# A nanobody against mannose-6-phosphate isomerase

Our target is a protein identified as mannose-6-phosphate isomerase, or possibly one domain of it.

Target sequence: MKNDNFRTALWTGKFLQLTLMSIEDEIGVEMHPNLDQFIRLEQGEGIIMMGDSRDNLNFRRKVRDAYAIIIPAGIWHNLINTGREPIKLYSIYAPPQHPWGTVHETREDAEENH

The binder is a nanobody of 119 residues, starting from this sequence: QVQLAETGGGLVQPGGARTLSCAASESILGISFLGWYRQAPGKPRELVAEISAKGRKRYGDSLKGRFTISRDNAANTVNLQMNNLAPEDTALYYCNAVLEYDELYQSYWGQGTQVTVSS

Predicted starting complex, target first:
Amino acid sequence: MKNDNFRTALWTGKFLQLTLMSIEDEIGVEMHPNLDQFIRLEQGEGIIMMGDSRDNLNFRRKVRDAYAIIIPAGIWHNLINTGREPIKLYSIYAPPQHPWGTVHETREDAEENH
Amino acid sequence: QVQLAETGGGLVQPGGARTLSCAASESILGISFLGWYRQAPGKPRELVAEISAKGRKRYGDSLKGRFTISRDNAANTVNLQMNNLAPEDTALYYCNAVLEYDELYQSYWGQGTQVTVSS
Repeated sequence: MKNDNFRTALWTGKFLQLTLMSIEDEIGVEMHPNLDQFIRLEQGEGIIMMGDSRDNLNFRRKVRDAYAIIIPAGIWHNLINTGREPIKLYSIYAPPQHPWGTVHETREDAEENH
Repeated sequence: QVQLAETGGGLVQPGGARTLSCAASESILGISFLGWYRQAPGKPRELVAEISAKGRKRYGDSLKGRFTISRDNAANTVNLQMNNLAPEDTALYYCNAVLEYDELYQSYWGQGTQVTVSS
């Protein structure tokens, strides 16, 4: 399934939400206190960063297509793009994070509009 | 093993400016992340600024746009321009380098340089 938006909520159920993301630069430092997040990279390469605070992202690992990432609730994280092309990924939030039908065309839209 | 040497600290008046510099023992072109952190007495070390190998910058939330990180490849330094300094900026400032080894990353730290903003 093709996606060029920063985030597209493809399906939202009672217990989990599937989103597609296209990352030109980075997702942005964030933390979700009440959900776990699964990420699968389908294209591109980057660095996943995790830590116990916004200022302490000391777990860092190179990731690429076919890699899976689990981000437990409460863990600060960011994914940065280190390649020449956008990272394409899908993400599962459990439980859902974004409103049903959410589309953010750019990262800036996500920061302004949720 | 990369060694990092900070310079530029000292006493500064409120509202003043200061540039910190960090010299690396290896070429900064091969370093994945370079950054500045600070620690005031009794507080945890906090991010001030970080710059990636591609030039992407990240700043700590409390800085209100007053600080700018840059690379100087010719001087082999990473620099922190600090403007409009206030007493809350008083801290020991550390240079940090994050290098890749075999898909893992390791941090190296300088000894720190003290910045003191007088009242």

Residues are numbered sequentially along each chain, not by an antibody scheme. The site spans target strands carrying hydrophobic I47 and I80 and basic R60, R61 and K62. Around them lie loops containing D25 and E26, R54 to N58, and T82 and G83.

Every structure and every change in binding here is computed, not measured. Each variant is compared with the working design, the best one so far, which at first is the starting nanobody.

## R56F

Suppose I claim that R56F, in CDR2, makes a better binder. Do you agree? The prediction disagrees: it binds worse.

The binder's R56 lies against target D25 and forms a salt bridge with it. Phenylalanine offers bulk but no charge, and the variant cannot be placed reliably on the target. The lost charge pairing is a plausible cause, and we keep arginine.

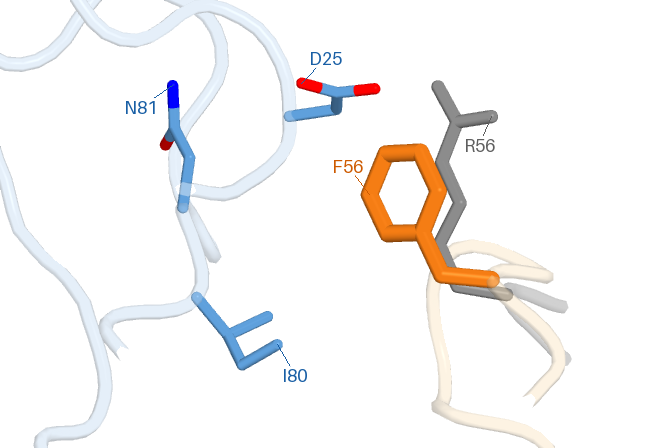
R56F near target D25, I80 and N81, with the old side chain gray, the new one orange and target residues blue. In every panel, a dashed line is a polar contact in that particular model; a bond that most other predictions lack is treated as absent in the text.

## F33K

Gain, loss or no change from F33K, in CDR1? A predicted loss.

The binder's F33 rests on target I47 and I80. With lysine, no dependable complex emerges. A charged tip probably suits this hydrophobic patch poorly, especially with the target's positive R60 nearby. Phenylalanine stays.

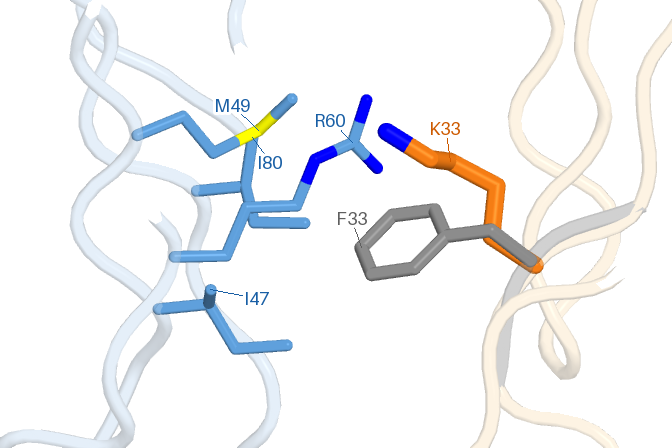
F33K, laid onto the earlier design's pose, with target I47, M49, R60 and I80.

## F33I

Can anyone tell me whether F33I should keep, gain or lose binding? It is expected to lose binding.

Isoleucine is hydrophobic like the target's I47 and I80, yet this variant's placement is also uncertain. Hydrophobicity alone seems insufficient, and the patch may need the reach and flat face of the ring. We keep F33.

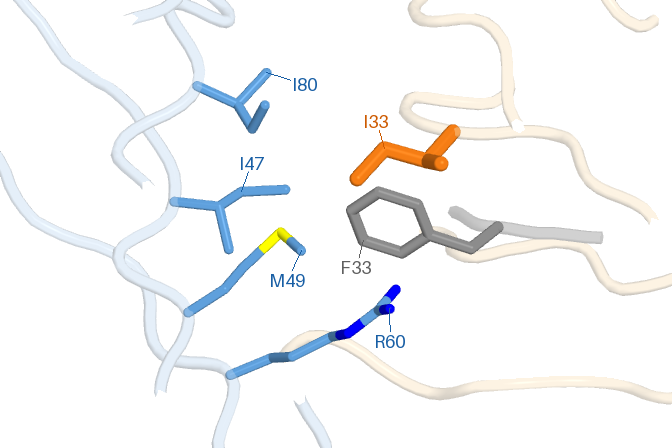
F33I beside target I47, M49, R60 and I80.

## L104D

Does L104D, in CDR3, compromise binding? No, it is a predicted improvement.

Leucine merely leans on target R61, whereas aspartate forms a salt bridge with it. The binder's E103 also gains a salt bridge to R61, and its E100 settles against target K62. An acidic loop appears to complement this basic stretch, and L104D enters the working design.

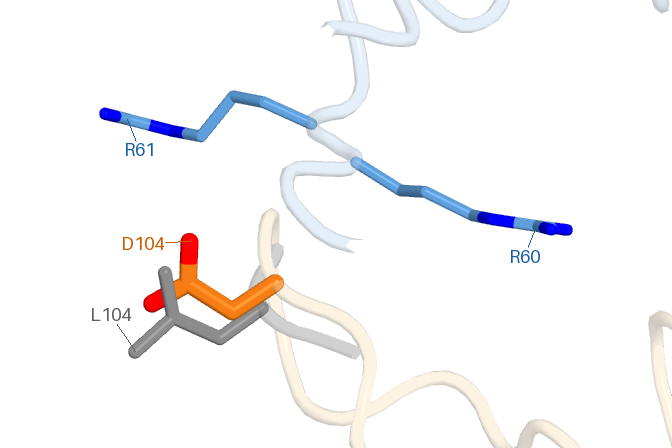
L104D beside target R60 and R61.

## R58I

Here is a claim: R58I, in CDR2, improves on the working design. Agree or disagree? Disagree; its predicted binding is far worse.

The binder's R58 hydrogen-bonds to the backbone of target R54, while sitting close to the like charge of target R60. Isoleucine would relieve that repulsion but cannot make the hydrogen bond, and no convincing complex results. The bond may be worth more than the repulsion costs, so R58 stays.

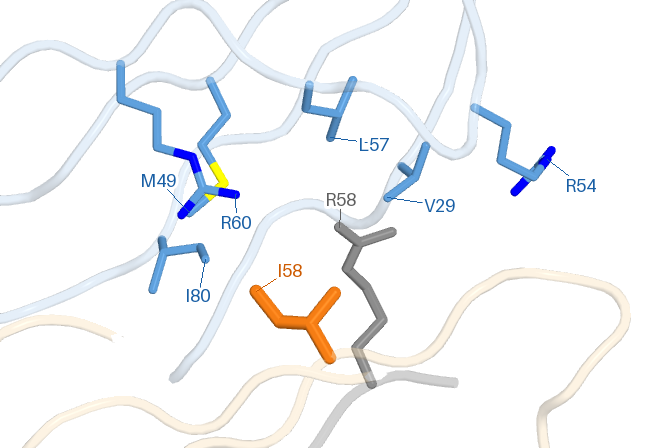
R58I among target V29, M49, R54, L57, R60 and I80.

## Y105W

What does Y105W, in CDR3, bring: gain, loss or no change? A large predicted loss.

The binder's Y105 nestles against target I47, R60, R61 and K62. Tryptophan is also aromatic, but the variant finds no settled position. Perhaps the larger ring does not fit a space that suits tyrosine. We retain Y105.

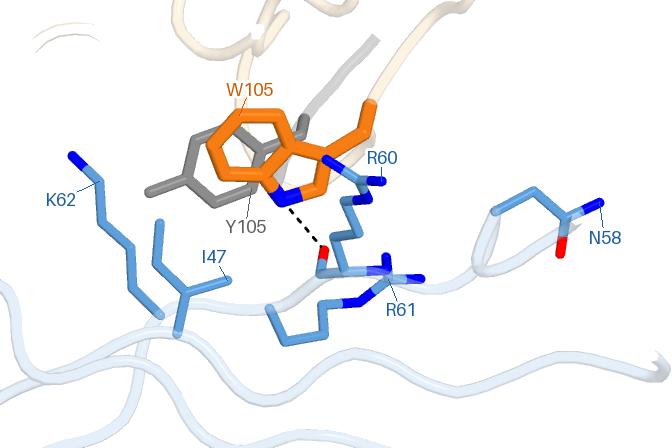
Y105W among target I47, N58, R60, R61 and K62.

## R56G

Would you expect R56G, in CDR2, to keep, gain or lose binding? It is predicted to lose binding.

In the working design, the binder's R56 now forms salt bridges with target D25 and E26. Glycine removes the side chain, leaving the docking uncertain. Since a large neutral residue and a tiny one both fare worse, positive charge is probably what matters. Arginine remains.

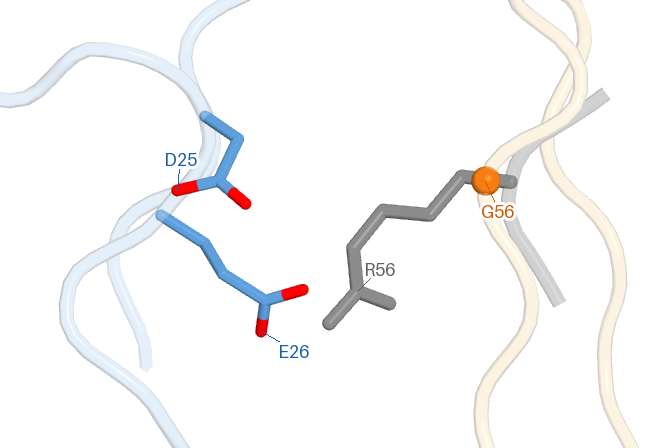
R56G beside target D25 and E26.

## V98R

Does V98R, in CDR3, weaken binding? No, the prediction is that it strengthens it.

Valine only grazes target R60. Arginine lies along that residue and reaches target N58 with a hydrogen bond. Elsewhere, the binder's L47 gains a backbone hydrogen bond to target D55, while its R56 loses some close contact with target E26. The new contacts apparently outweigh having another positive charge near R60, and we carry V98R forward.

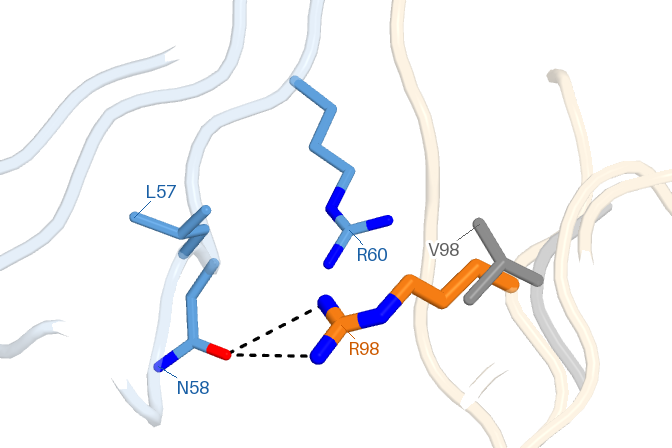
V98R beside target L57, N58 and R60.

## E50L

I propose that E50L, in CDR2, gives a better binder. Are you with me? The prediction is against me: it binds far worse.

The binder's E50 forms a salt bridge with target R60. Leucine cannot, and the variant has no trustworthy placement. With the binder's R58 and R98 both near R60, this acid may be balancing a crowd of positive charges. E50 stays.

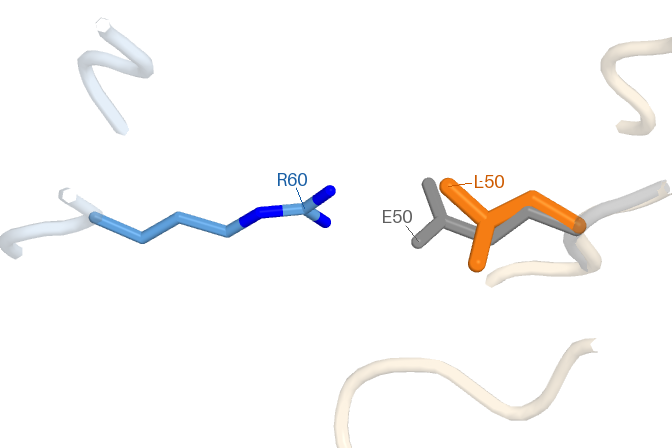
E50L, laid onto the earlier design's pose, with target R60.

## E103D

Gain, loss or no change from E103D, in CDR3? Essentially no predicted change.

The binder's E103 has a salt bridge to target R61, a hydrogen bond to target Y67 and a backbone-to-backbone hydrogen bond with target K62. The shorter aspartate keeps only the backbone bond, but also rests against K62.

Meanwhile, the binder's K54 gains a hydrogen bond to the backbone of target T82, and its D104 draws against target R61 as its Y105 loses that contact. These exchanges may roughly cancel. The working design keeps glutamate.

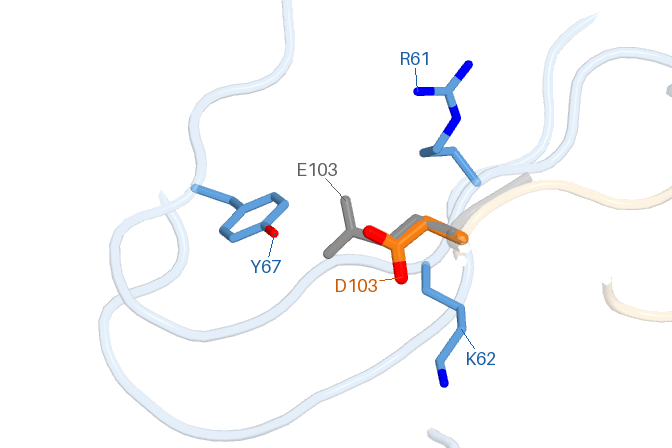
E103D beside target R61, K62 and Y67.

## K54N

Tell me, is K54N, in CDR2, likely to keep, gain or lose binding? It is predicted to lose a great deal.

The binder's K54 only brushes target N81, T82 and G83, yet with asparagine no reliable complex appears. Such light contacts do not explain so large a loss. Lysine stays.

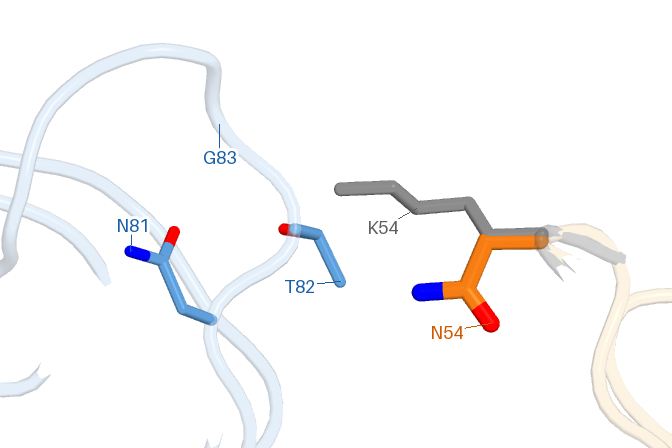
K54N, laid onto the earlier design's pose, with target N81, T82 and G83.

## E100S

Does E100S, in CDR3, compromise binding? Yes, severely, according to the prediction.

The binder's E100 lies against target K62 and forms a salt bridge with it. Serine has neither the length nor the charge, and the variant's position is left in doubt. This again suggests that the basic strand favors acidic partners. We keep E100.

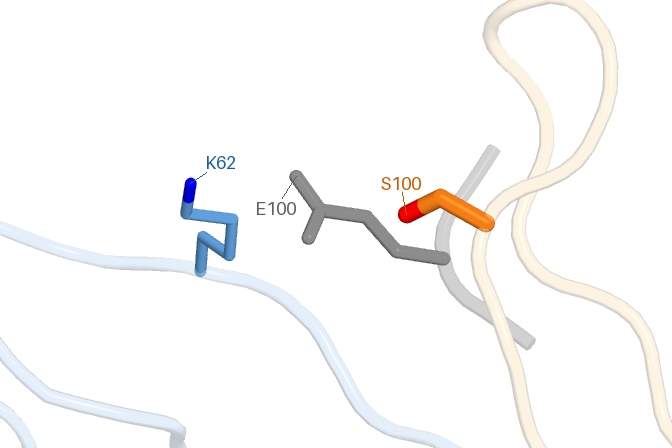
E100S, laid onto the earlier design's pose, with target K62.

## F33G

Someone claims that F33G, in CDR1, makes a better binder. Agree or disagree? Disagree; it is modelled as far worse.

The binder's F33 now touches target R60 as well as I47 and I80. Glycine would leave that surface uncovered, and no credible docking results. Together with lysine and isoleucine, this points to a need for a broad hydrophobic side chain. F33 remains.

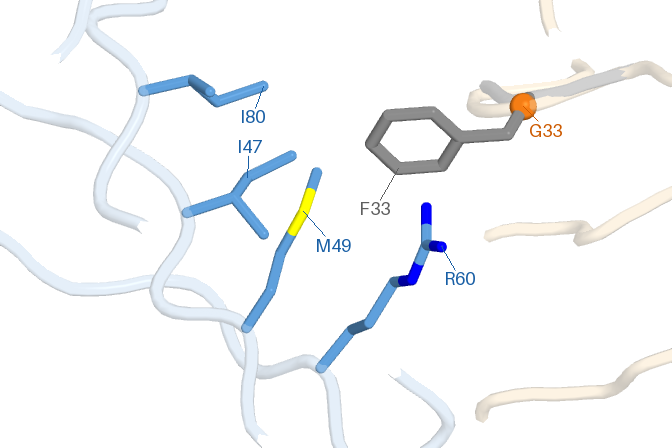
F33G, laid onto the earlier design's pose, with target I47, M49, R60 and I80.

## E103F

And E103F, in CDR3: gain, loss or no change? A large predicted loss.

Phenylalanine cannot reproduce glutamate's side-chain bonds to target R61 and Y67, and the complex becomes uncertain. But recall that aspartate gave up those bonds at little cost. The likelier trouble is the ring's bulk, or the loss of negative charge beside a basic strand. Glutamate stays.

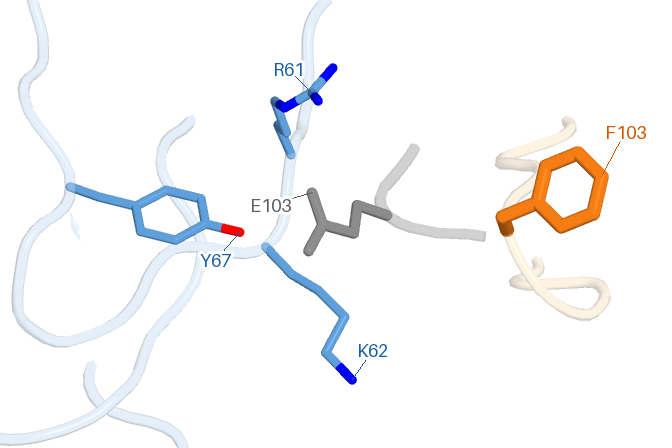
E103F, laid onto the earlier design's pose, with target R61, K62 and Y67.

## Y105S

I would like to hear whether Y105S, in CDR3, should keep, gain or lose binding. It is expected to lose heavily.

Serine keeps a hydroxyl but drops the ring that fits against target I47, R60, R61 and K62, and the variant cannot be positioned with confidence. Both larger and smaller replacements fare badly, suggesting that tyrosine's size and shape matter. We keep it.

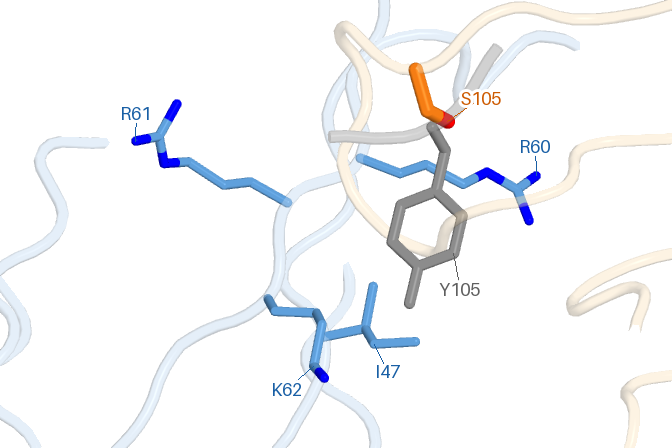
Y105S, laid onto the earlier design's pose, with target I47, R60, R61 and K62.

## S52L

Does S52L, in CDR2, set binding back? No, it is predicted to improve it.

Serine makes no consistent contact with the target. Leucine reaches target I80, plausibly extending the hydrophobic cover that the binder's F33 provides. The binder's R45 also gains a backbone hydrogen bond to target N56, and its Y105 pairs backbone to backbone with target R60.

There are costs. Y105 loses contact with target R61, while the binder's R56 loses a hydrogen bond to the backbone of target D25 and comes near the like charge of target R107. On balance, S52L joins the working design.

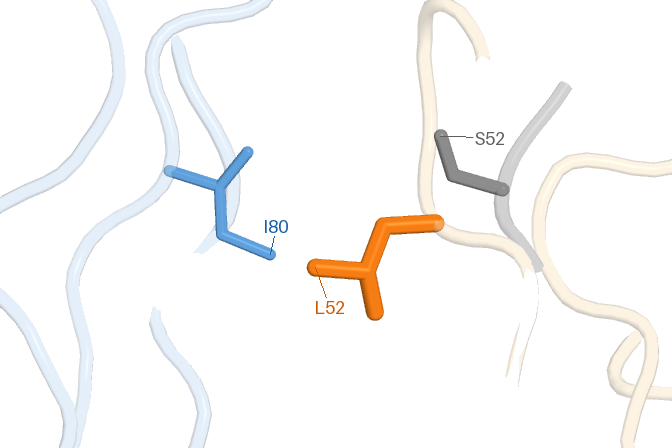
S52L beside target I80.

## R58Y

Consider the claim that R58Y, in CDR2, gives a better binder. Do you agree? The prediction disagrees: it binds far worse.

Tyrosine gives up arginine's hydrogen bond to the backbone of target R54. Instead it hydrogen-bonds to target E26 and rests against E26 and I80. The binder's L47, R56 and Y105 pick up contacts with target D55, the D25 backbone and R61, respectively. However, R56 loses its salt bridge to D25, and the binder's K54 lets go of target T82 and G83.

New contacts, then, do not guarantee a gain. Neither isoleucine nor tyrosine supplies the bond to the target's R54 backbone, which suggests that it helps hold CDR2 in place. R58 stays.

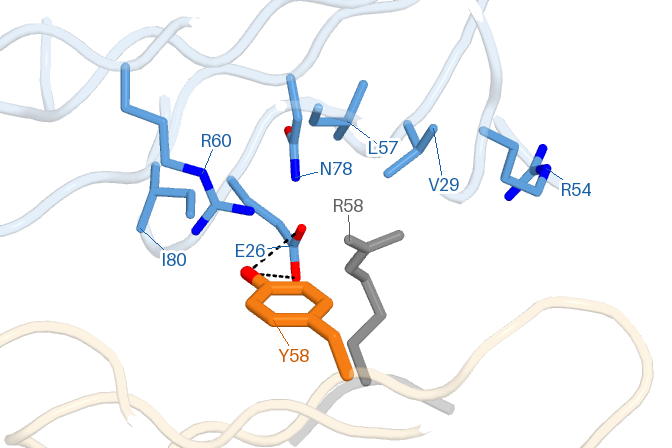
R58Y among target E26, V29, R54, L57, R60, N78 and I80.

## The resulting design

The best design carries L104D, V98R and S52L. It is predicted to bind far better than the starting nanobody, although confidence in its modelled interface is only moderate.

Final sequence: QVQLAETGGGLVQPGGARTLSCAASESILGISFLGWYRQAPGKPRELVAEILAKGRKRYGDSLKGRFTISRDNAANTVNLQMNNLAPEDTALYYCNARLEYDEDYQSYWGQGTQVTVSS

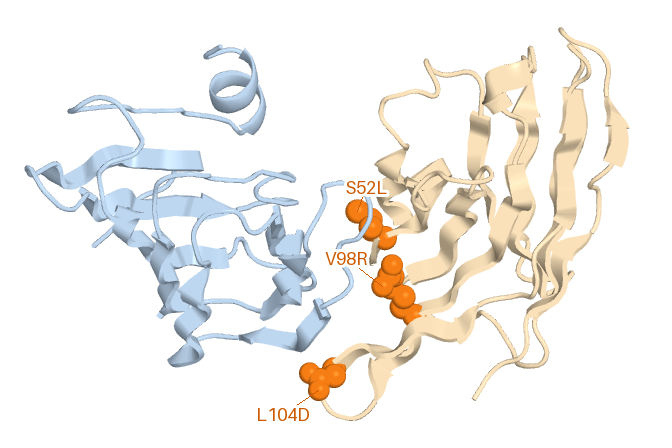
The whole final complex, with the target pale blue, the binder pale orange and the side chains that differ from the start as orange spheres.

## What does this target want from a binder?

The predictions favor acids facing the target's basic strand: binder E50 for R60, D104 for R61 and E100 for K62. At binder position 103, glutamate and aspartate serve about equally.

They favor hydrophobic cover of target I47 and I80, with phenylalanine at binder position 33, leucine at 52 and tyrosine at 105. They also favor long, basic side chains where there is a partner to reach: binder R56 for target D25 and E26, R58 for the target's R54 backbone, and R98 for target N58. The binder's K54 is worth keeping too, for less clear reasons.

The predictions argue against neutralizing these charged positions, replacing the ring at binder position 33 with a smaller or charged group, or resizing the one at 105. The predicted gains come where a side chain makes little contact, or merely leans on a charged residue, and its replacement finds a suitable partner.